Scientist: A loop tryptophan stands out among the many charged residues at this site on a DUF4873 domain-containing protein from Nocardiopsaceae. The target sequence is: MSGFDDDEEEYRGEVALTPLGADGEPVAEPVAARCHVAGHFSPLTGDYRWSGRLSASPGVTAAYEDGVRTVLIRTPGGDEGVATLAGPDLWGGHPVSGVGTPPYPVPRIDLGDLLD

The starting antibody Fv is: VH: EVQLVESGGGLVQPGGSLRLSCAASGFTFSDFSMNWVRQAPGKGLEWVGEIFTKIVRYTTHYAESVKGRFTISRDDSKNSLYLQMNSLKTEDTAVYYCARFTIPIYTRRGHNDTEGPWGQGTTVTVSS VL: DIVMTQTPLSLSVTPGQPASISCKSSQSLTEGDGFKFLNWVLQKPGQSPQRLIYEISKRDSGVPDRFSGSGSGTDFTLKISRVEAEDVGVYYCMQDRDLPTFGQGTKLEIK

The two are predicted to dock like this:
């Protein structure tokens, strides 16, 4: 993807958020949320790491209180990433973090080579 | 260039129906939630409703004043947003605007899609 | 619904003088220094609305730098450092944290 700057790897905007079960399968319908995530390749661990935050949302907090700890985040462009969902912070939002494929385009450093 | 153009306004009697359209161009319409806003003569702006994108199954929300009477839909293949207005009342008389409020940002550099366009509006008059 | 309250509702300003418009929300529109759900919209006479400021303080393309937005939590301000004749119109604050809502509008006139 030659159109991306090397030093800009983030997404901020609307997402579809799908609660996942322990087997990685959806346990509820996708919901709209506001999300800000950014990431980088970690030479120390040899993988792509990304993290950020969902804005305060009663639906997300309800899912967390029902025991959801893993979510699929999908951006409008179609990219998806699986994240760990943390409990609400001081502002009622939820930190998220993931390892591997992020829910946004990254430079064509081949993520498939990292997963072989 | 990013543009929104409304059409379909007109004069209708109370209890009647009217369908408004909004044609979008210059951006990837299917990536964005869309909104209808109205302005009664001499009054301020009033949000009417919103429709989200396909990835959340086109979820809609409405202002209480129009809930049950108005329906928002979209056709992403035609870059078009619609407002079906039923059971119209005189207080629905207004200029109706379509607008894009949300801004997806994929990078820190190059704020592509940072625009917040509004259309020029279409006038609906509900009068006996 | 988040209620947005603007003051003043009408403002008459001599050209070249500053203007300031306040907007208060019934719920916070900020989440730390991350999410910022407050926008400013201008409707010039006979025109459709146009966005001026998003995310509290970011100017839309083509908006002069004499316009500045500030605030946090529930209190926000739009300032015009030197009012010009083209600035006449009605200014609305708008939130998009929840179902979007607008303030009542502030009519700016030149005296």
């Amino acid at each position: 993807m030659s159109g991306f700057d090397d030093d800009e790897e983030e997404y901020r905007g609307e997402v579809a958020l799908t609660p996942l079960g322990a087997d990685g399968e959806p346990v509820a319908e996708p919901v709209a949320a506001r999300c800000h995530v950014a990431g980088h390749f970690s030479p120390l661990t040899g993988d792509y790491r990304w993290s950020g935050r969902l804005s305060a949302s009663p639906g997300v907090t309800a899912a967390y209180e029902d025991g959801v700890r893993t979510v699929l985040i999908r951006t409008p462009g179609g990219d998806e990433g699986v994240a760990t969902l943390a409990g609400p912070d001081l502002w009622g939002g939820h930190p998220v973090s993931g390892v591997g494929t992020p829910p946004y385009p990254v430079p064509r450093i081949d993520l498939g080579d990292l997963l072989d | 260039e990013v543009q929104l153009v409304e059409s379909g306004g007109g004069l209708v009697q109370p209890g009647g129906s009217l369908r408004l359209s909004c044609a979008a161009s210059g951006f990837t319409f299917s990536d964005f939630s869309m909104n209808w806003v109205r302005q009664a003569p001499g009054k301020g702006l009033e949000w009417v409703g919103e429709i989200f994108t396909k990835i959340v199954r086109y979820t809609t929300h409405y202002a209480e004043s129009v809930k049950g009477r108005f329906t928002i839909s979209r056709d992403d293949s035609k870059n078009s947003l619609y407002l079906q207005m039923n059971s119209l009342k005189t207080e629905d008389t207004a200029v109706y605007y379509c607008a894009r409020f949300t801004i997806p940002i994929y990078t820190r550099r190059g704020h592509n899609d940072t625009e917040g366009p509004w259309g020029q509006g279409t006038t609906v008059t509900v009068s006996s | 619904d988040i209620v947005m309250t603007q003051t003043p509702l009408s403002l008459s300003v001599t050209p070249g003088q500053p203007a300031s418009i306040s907007c208060k929300s019934s719920q916070s529109l900020t989440e730390g220094d991350g999410f910022k759900f407050l926008n400013w919209v201008l409707q010039k006479p006979g025109q459709s609305p146009q966005r001026l400021i998003y995310e509290i303080s970011k100017r839309d393309s083509g908006v002069p730098d004499r316009f500045s937005g500030s605030g946090s939590g529930t209190d926000f301000t739009l300032k015009i450092s030197r009012v010009e004749a083209e600035d006449v119109g009605v200014y609305y604050c708008m939130q998009d944290r929840d179902l979007p809502t607008f303030g009542q509008g502030t009519k700016l006139e030149i005296k």

Colleague: Numbering runs sequentially along each chain, without an antibody scheme. The structures and binding effects are all model predictions, and experiments might show otherwise. Each design builds on the best so far, the parent.

Scientist: What happens with tyrosine in place of heavy-chain Pro104 and aspartate in place of light-chain Gly32? The proline rests on target Tyr11, and the glycine grazes that tryptophan, Trp91.

Colleague: A large predicted loss, so the parent stays. No reliable pose emerges, leaving no contacts to show which substitution is responsible.

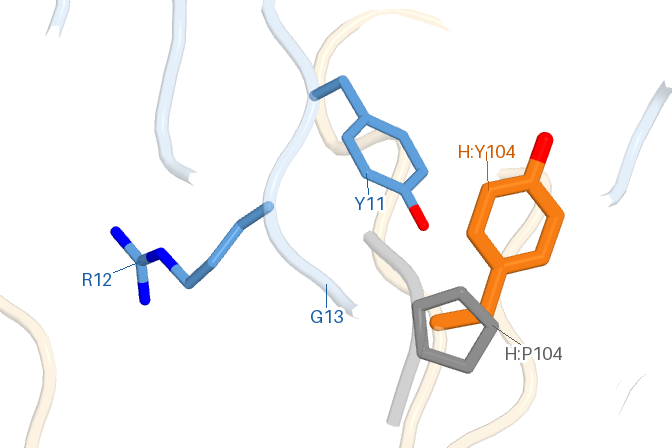
Tyrosine (orange) in place of heavy-chain Pro104 (gray), with target Tyr11, Arg12 and Gly13 in blue. Here and below, any dashes link polar atoms that lie close in one sampled model; some don't hold up in repeat predictions, and the text doesn't count them.

Scientist: Heavy-chain Phe52 lies against target Glu14 and Ala32, while heavy-chain Arg57 forms a salt bridge with target Glu29. What about glutamate in place of Phe52 and glycine in place of Arg57?

Colleague: Predicted stability is about the same, and neither is kept. The glutamate only brushes target Ala32, and the glycine has no lasting contact. New packing on target Tyr11 and Arg12 may offset what is lost.

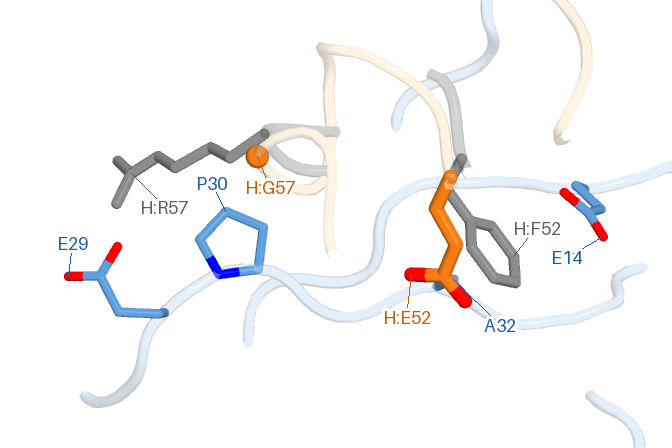
Glutamate and glycine in place of heavy-chain Phe52 and Arg57, with target Glu14, Glu29 and Ala32.

Scientist: And phenylalanine in place of heavy-chain Asp31, with tyrosine in place of heavy-chain Arg109? The aspartate touches target Pro76; the arginine has no steady partner.

Colleague: This pair is predicted to stabilize the complex, and the design becomes the parent. The phenylalanine covers target Pro76 and Gly77, and the tyrosine meets target Val106 and Pro107. Heavy-chain Ile55 also gains packing. Rings plausibly suit these nonpolar patches, but neither substitution can take the credit alone.

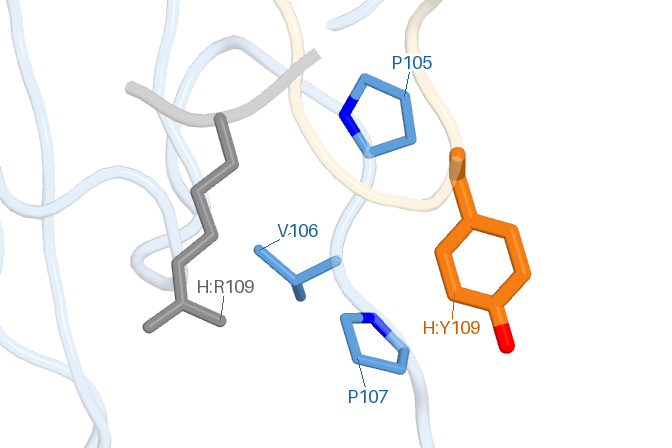
Tyrosine in place of heavy-chain Arg109 near target Val106 and Pro107, with the old binder overlaid on the new pose.

Scientist: In the light chain, suppose we put arginine in place of Phe37 and leucine in place of Glu55. The ring leans on target Arg34, and the glutamate pairs with target Arg12.

Colleague: That is predicted to destabilize the complex greatly, so both are dropped. The pose is uncertain, but adding a positive charge and removing a negative one probably suits those target arginines poorly.

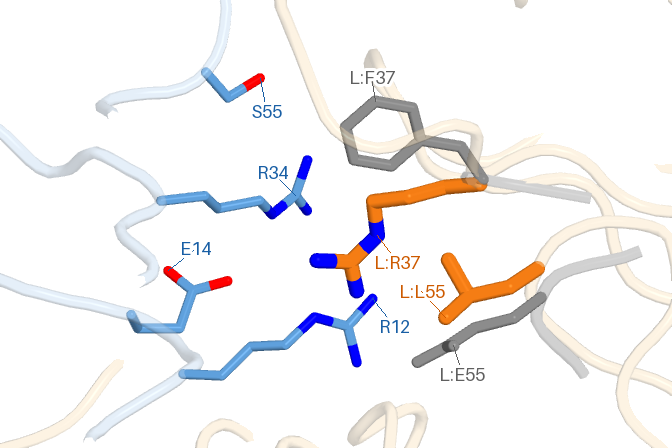
Arginine and leucine in place of light-chain Phe37 and Glu55, overlaid on the earlier pose near target Arg12 and Arg34.

Scientist: What about isoleucine in place of that light-chain Phe37, with alanine in place of heavy-chain Thr107? The threonine hydrogen-bonds to the backbone of target Glu8 and touches Glu10.

Colleague: The predicted loss is large, and the parent stands. There is no dependable pose to inspect. Both designs lacking the ring fare badly, which suggests it matters, though neither isolates it.

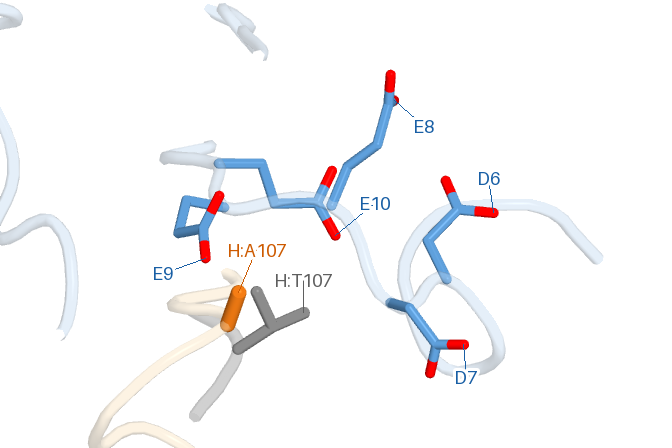
Alanine in place of heavy-chain Thr107, with target Asp6 through Glu10.

Scientist: How does arginine in place of heavy-chain Pro104, the residue on target Tyr11, fare alone?

Colleague: It brings a predicted gain and is carried forward. Arginine still contacts Tyr11. Some contacts elsewhere go, but backbone hydrogen bonds appear from heavy-chain Ser33 to target Glu14 and from heavy-chain Thr107 to target Glu10. Arginine may let the loop settle along this acidic strand better than rigid proline does. Removing proline is no guarantee, given the earlier design with tyrosine.

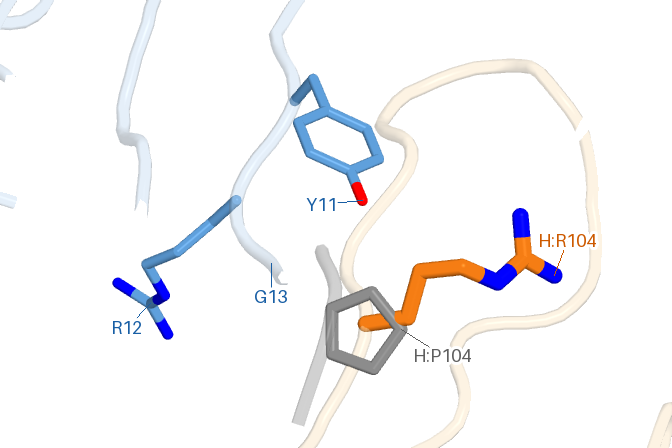
Arginine in place of heavy-chain Pro104, with target Tyr11, Arg12 and Gly13.

Scientist: Heavy-chain Phe31 covers target Pro76 and Gly77. What if aspartate returns in its place?

Colleague: The prediction hardly moves, and the parent keeps phenylalanine. Aspartate still reaches Pro76, so the ring's extra coverage seems to add little.

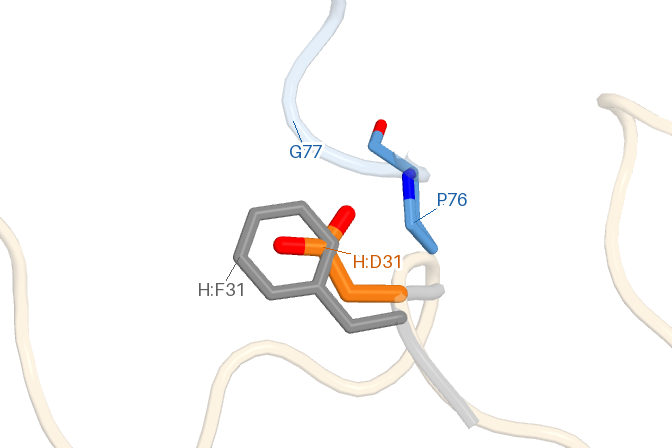
Aspartate in place of heavy-chain Phe31, with target Pro76 and Gly77.

Scientist: And serine in place of heavy-chain Tyr109, which sits against target Pro107?

Colleague: No appreciable change is predicted, so tyrosine stays. Serine makes no persistent contact. Apparently either this ring or heavy-chain Phe31 can go singly, and the contacts leave their joint gain unexplained.

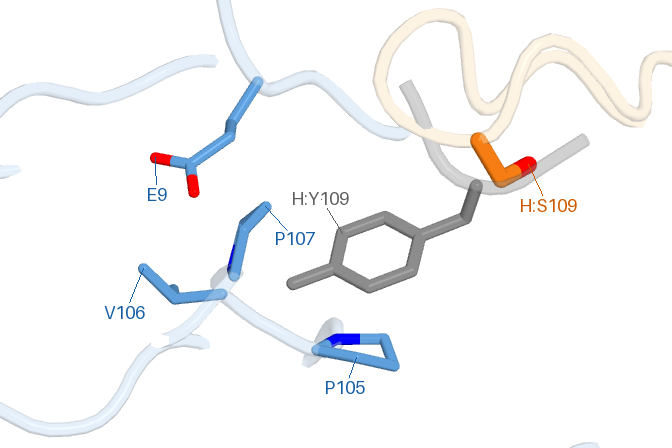
Serine in place of heavy-chain Tyr109, with target Glu9, Val106 and Pro107.

Scientist: Consider tyrosine in place of heavy-chain Ile105 and aspartate in place of light-chain Glu31. The isoleucine touches target Glu10 and Arg12, bonding backbone to backbone with the latter. The glutamate bridges to target Arg53, touches Ser55 and Trp91, and hydrogen-bonds to the Ala56 backbone.

Colleague: Together they are predicted to destabilize the complex sharply, and neither is retained. Tyrosine keeps the Arg12 contacts but trades target Glu10 for Phe4, while heavy-chain Thr107 loses its backbone bond to Glu10. Aspartate holds only Arg53. Its shorter reach, the tyrosine's bulk, or both could be responsible.

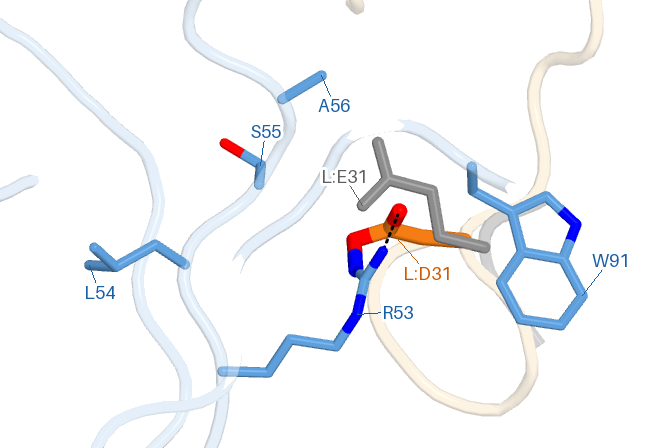
Aspartate in place of light-chain Glu31, with target Arg53, Ser55, Ala56 and Trp91.

Scientist: What of aspartate in place of heavy-chain Phe31, on target Pro76 and Gly77, plus aspartate in place of light-chain Gly34, which has no regular contact?

Colleague: A predicted gain makes this the parent. Heavy-chain Asp31 touches Pro76, while light-chain Asp34 hydrogen-bonds to target His36 and forms a salt bridge with target Arg53. The heavy-chain substitution alone is neutral in the same parent, so the gain likely comes from the light-chain carboxylate meeting these complementary partners.

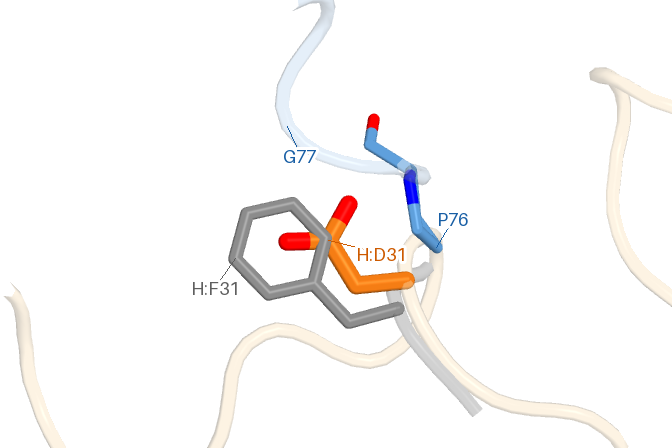
Aspartate in place of heavy-chain Phe31, beside target Pro76 and Gly77.

Scientist: Heavy-chain Arg104 still lies on target Tyr11. What does proline in its place do now?

Colleague: It is predicted to destabilize the complex, so arginine remains. Proline also touches Tyr11, but heavy-chain Ser33 loses its backbone bond to target Glu14, and contacts with target Tyr104 and Leu54 lapse. New light-chain hydrogen bonds apparently fail to compensate. This position may act through how the surrounding loops sit.

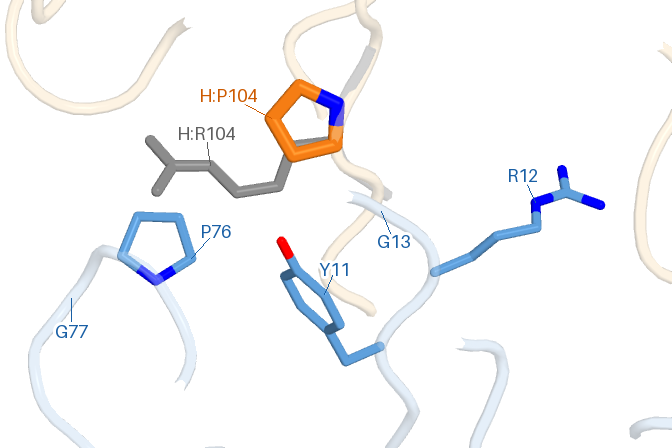
Proline in place of heavy-chain Arg104, with target Tyr11, Arg12 and Pro76.

Scientist: How about asparagine in place of heavy-chain Arg108, which pairs with target Glu9 and hydrogen-bonds to the Asp6 backbone?

Colleague: Predicted stability is essentially unchanged, and the parent stays. Asparagine merely skims target Asp7 through Glu9 and Pro107. The arginine's bonds may be exposed to water, where they would contribute little.

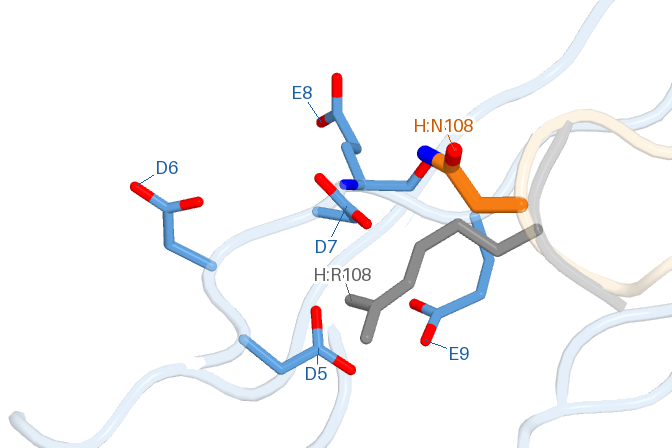
Asparagine in place of heavy-chain Arg108, with target Asp5 through Glu9.

Scientist: Heavy-chain Tyr106 nestles against target Tyr11, Tyr104 and Pro105. What follows from leucine in its place?

Colleague: Neither a gain nor a loss is predicted, and tyrosine is kept. Leucine touches those residues only lightly, so close aromatic packing seems dispensable here.

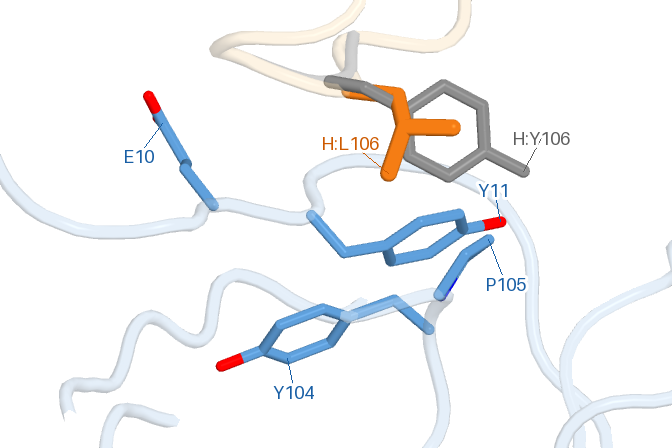
Leucine in place of heavy-chain Tyr106, with target Tyr11, Tyr104 and Pro105.

Scientist: And aspartate in place of heavy-chain Val56, with phenylalanine in place of heavy-chain Arg57? The valine contacts target Ala16, Val31 and Ala32; the arginine pairs with target Glu29.

Colleague: They give a large predicted loss and are set aside. The antibody adopts a different pose, with aspartate bonding to target Arg53 and Ser55 and phenylalanine grazing target Arg34. Since an earlier design tolerates losing the arginine, a charge on valine's nonpolar patch is the likelier cause, though it is not isolated.

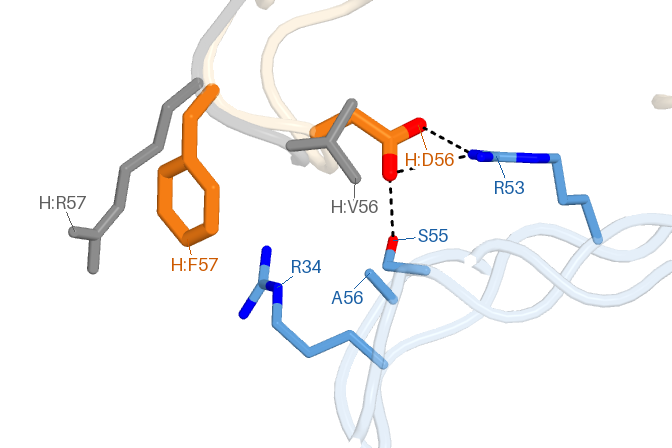
Aspartate and phenylalanine in place of heavy-chain Val56 and Arg57 near target Arg34, Arg53 and Ser55, with the old binder overlaid on the new pose.

Scientist: Which design comes out best overall?

Colleague: The one with heavy-chain Arg104 and Tyr109 and light-chain Asp34, a large predicted gain over the start with a confidently modelled interface. Its sequence is: VH: EVQLVESGGGLVQPGGSLRLSCAASGFTFSDFSMNWVRQAPGKGLEWVGEIFTKIVRYTTHYAESVKGRFTISRDDSKNSLYLQMNSLKTEDTAVYYCARFTIRIYTRYGHNDTEGPWGQGTTVTVSS VL: DIVMTQTPLSLSVTPGQPASISCKSSQSLTEGDDFKFLNWVLQKPGQSPQRLIYEISKRDSGVPDRFSGSGSGTDFTLKISRVEAEDVGVYYCMQDRDLPTFGQGTKLEIK

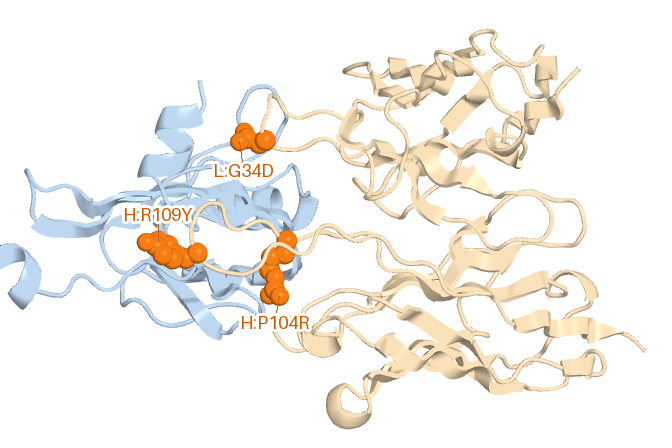
The final complex, with the target pale blue, the binder pale orange and side chains differing from the start as orange spheres.

Scientist: So what does this target want from a binder?

Colleague: The predictions favor light-chain acids facing its basic residues, most clearly Asp34 at target His36 and Arg53. Paired substitutions also suggest keeping the long light-chain Glu31 at target Arg53, light-chain Glu55 at target Arg12, and aromatic light-chain Phe37 on target Arg34.

In the heavy chain, they favor arginine over proline at 104 and, less certainly, Ile105 and Thr107 along the target strand from Glu10 to Arg12, plus a nonpolar side chain at heavy-chain 56. Heavy-chain positions 31, 52, 57, 106, 108 and 109 tolerate at least one replacement despite their contacts. The changes to avoid appear to be positive charge facing the target's arginines, shortening light-chain Glu31, extra bulk at heavy-chain 105, and charge on the patch around target Ala16 and Val31.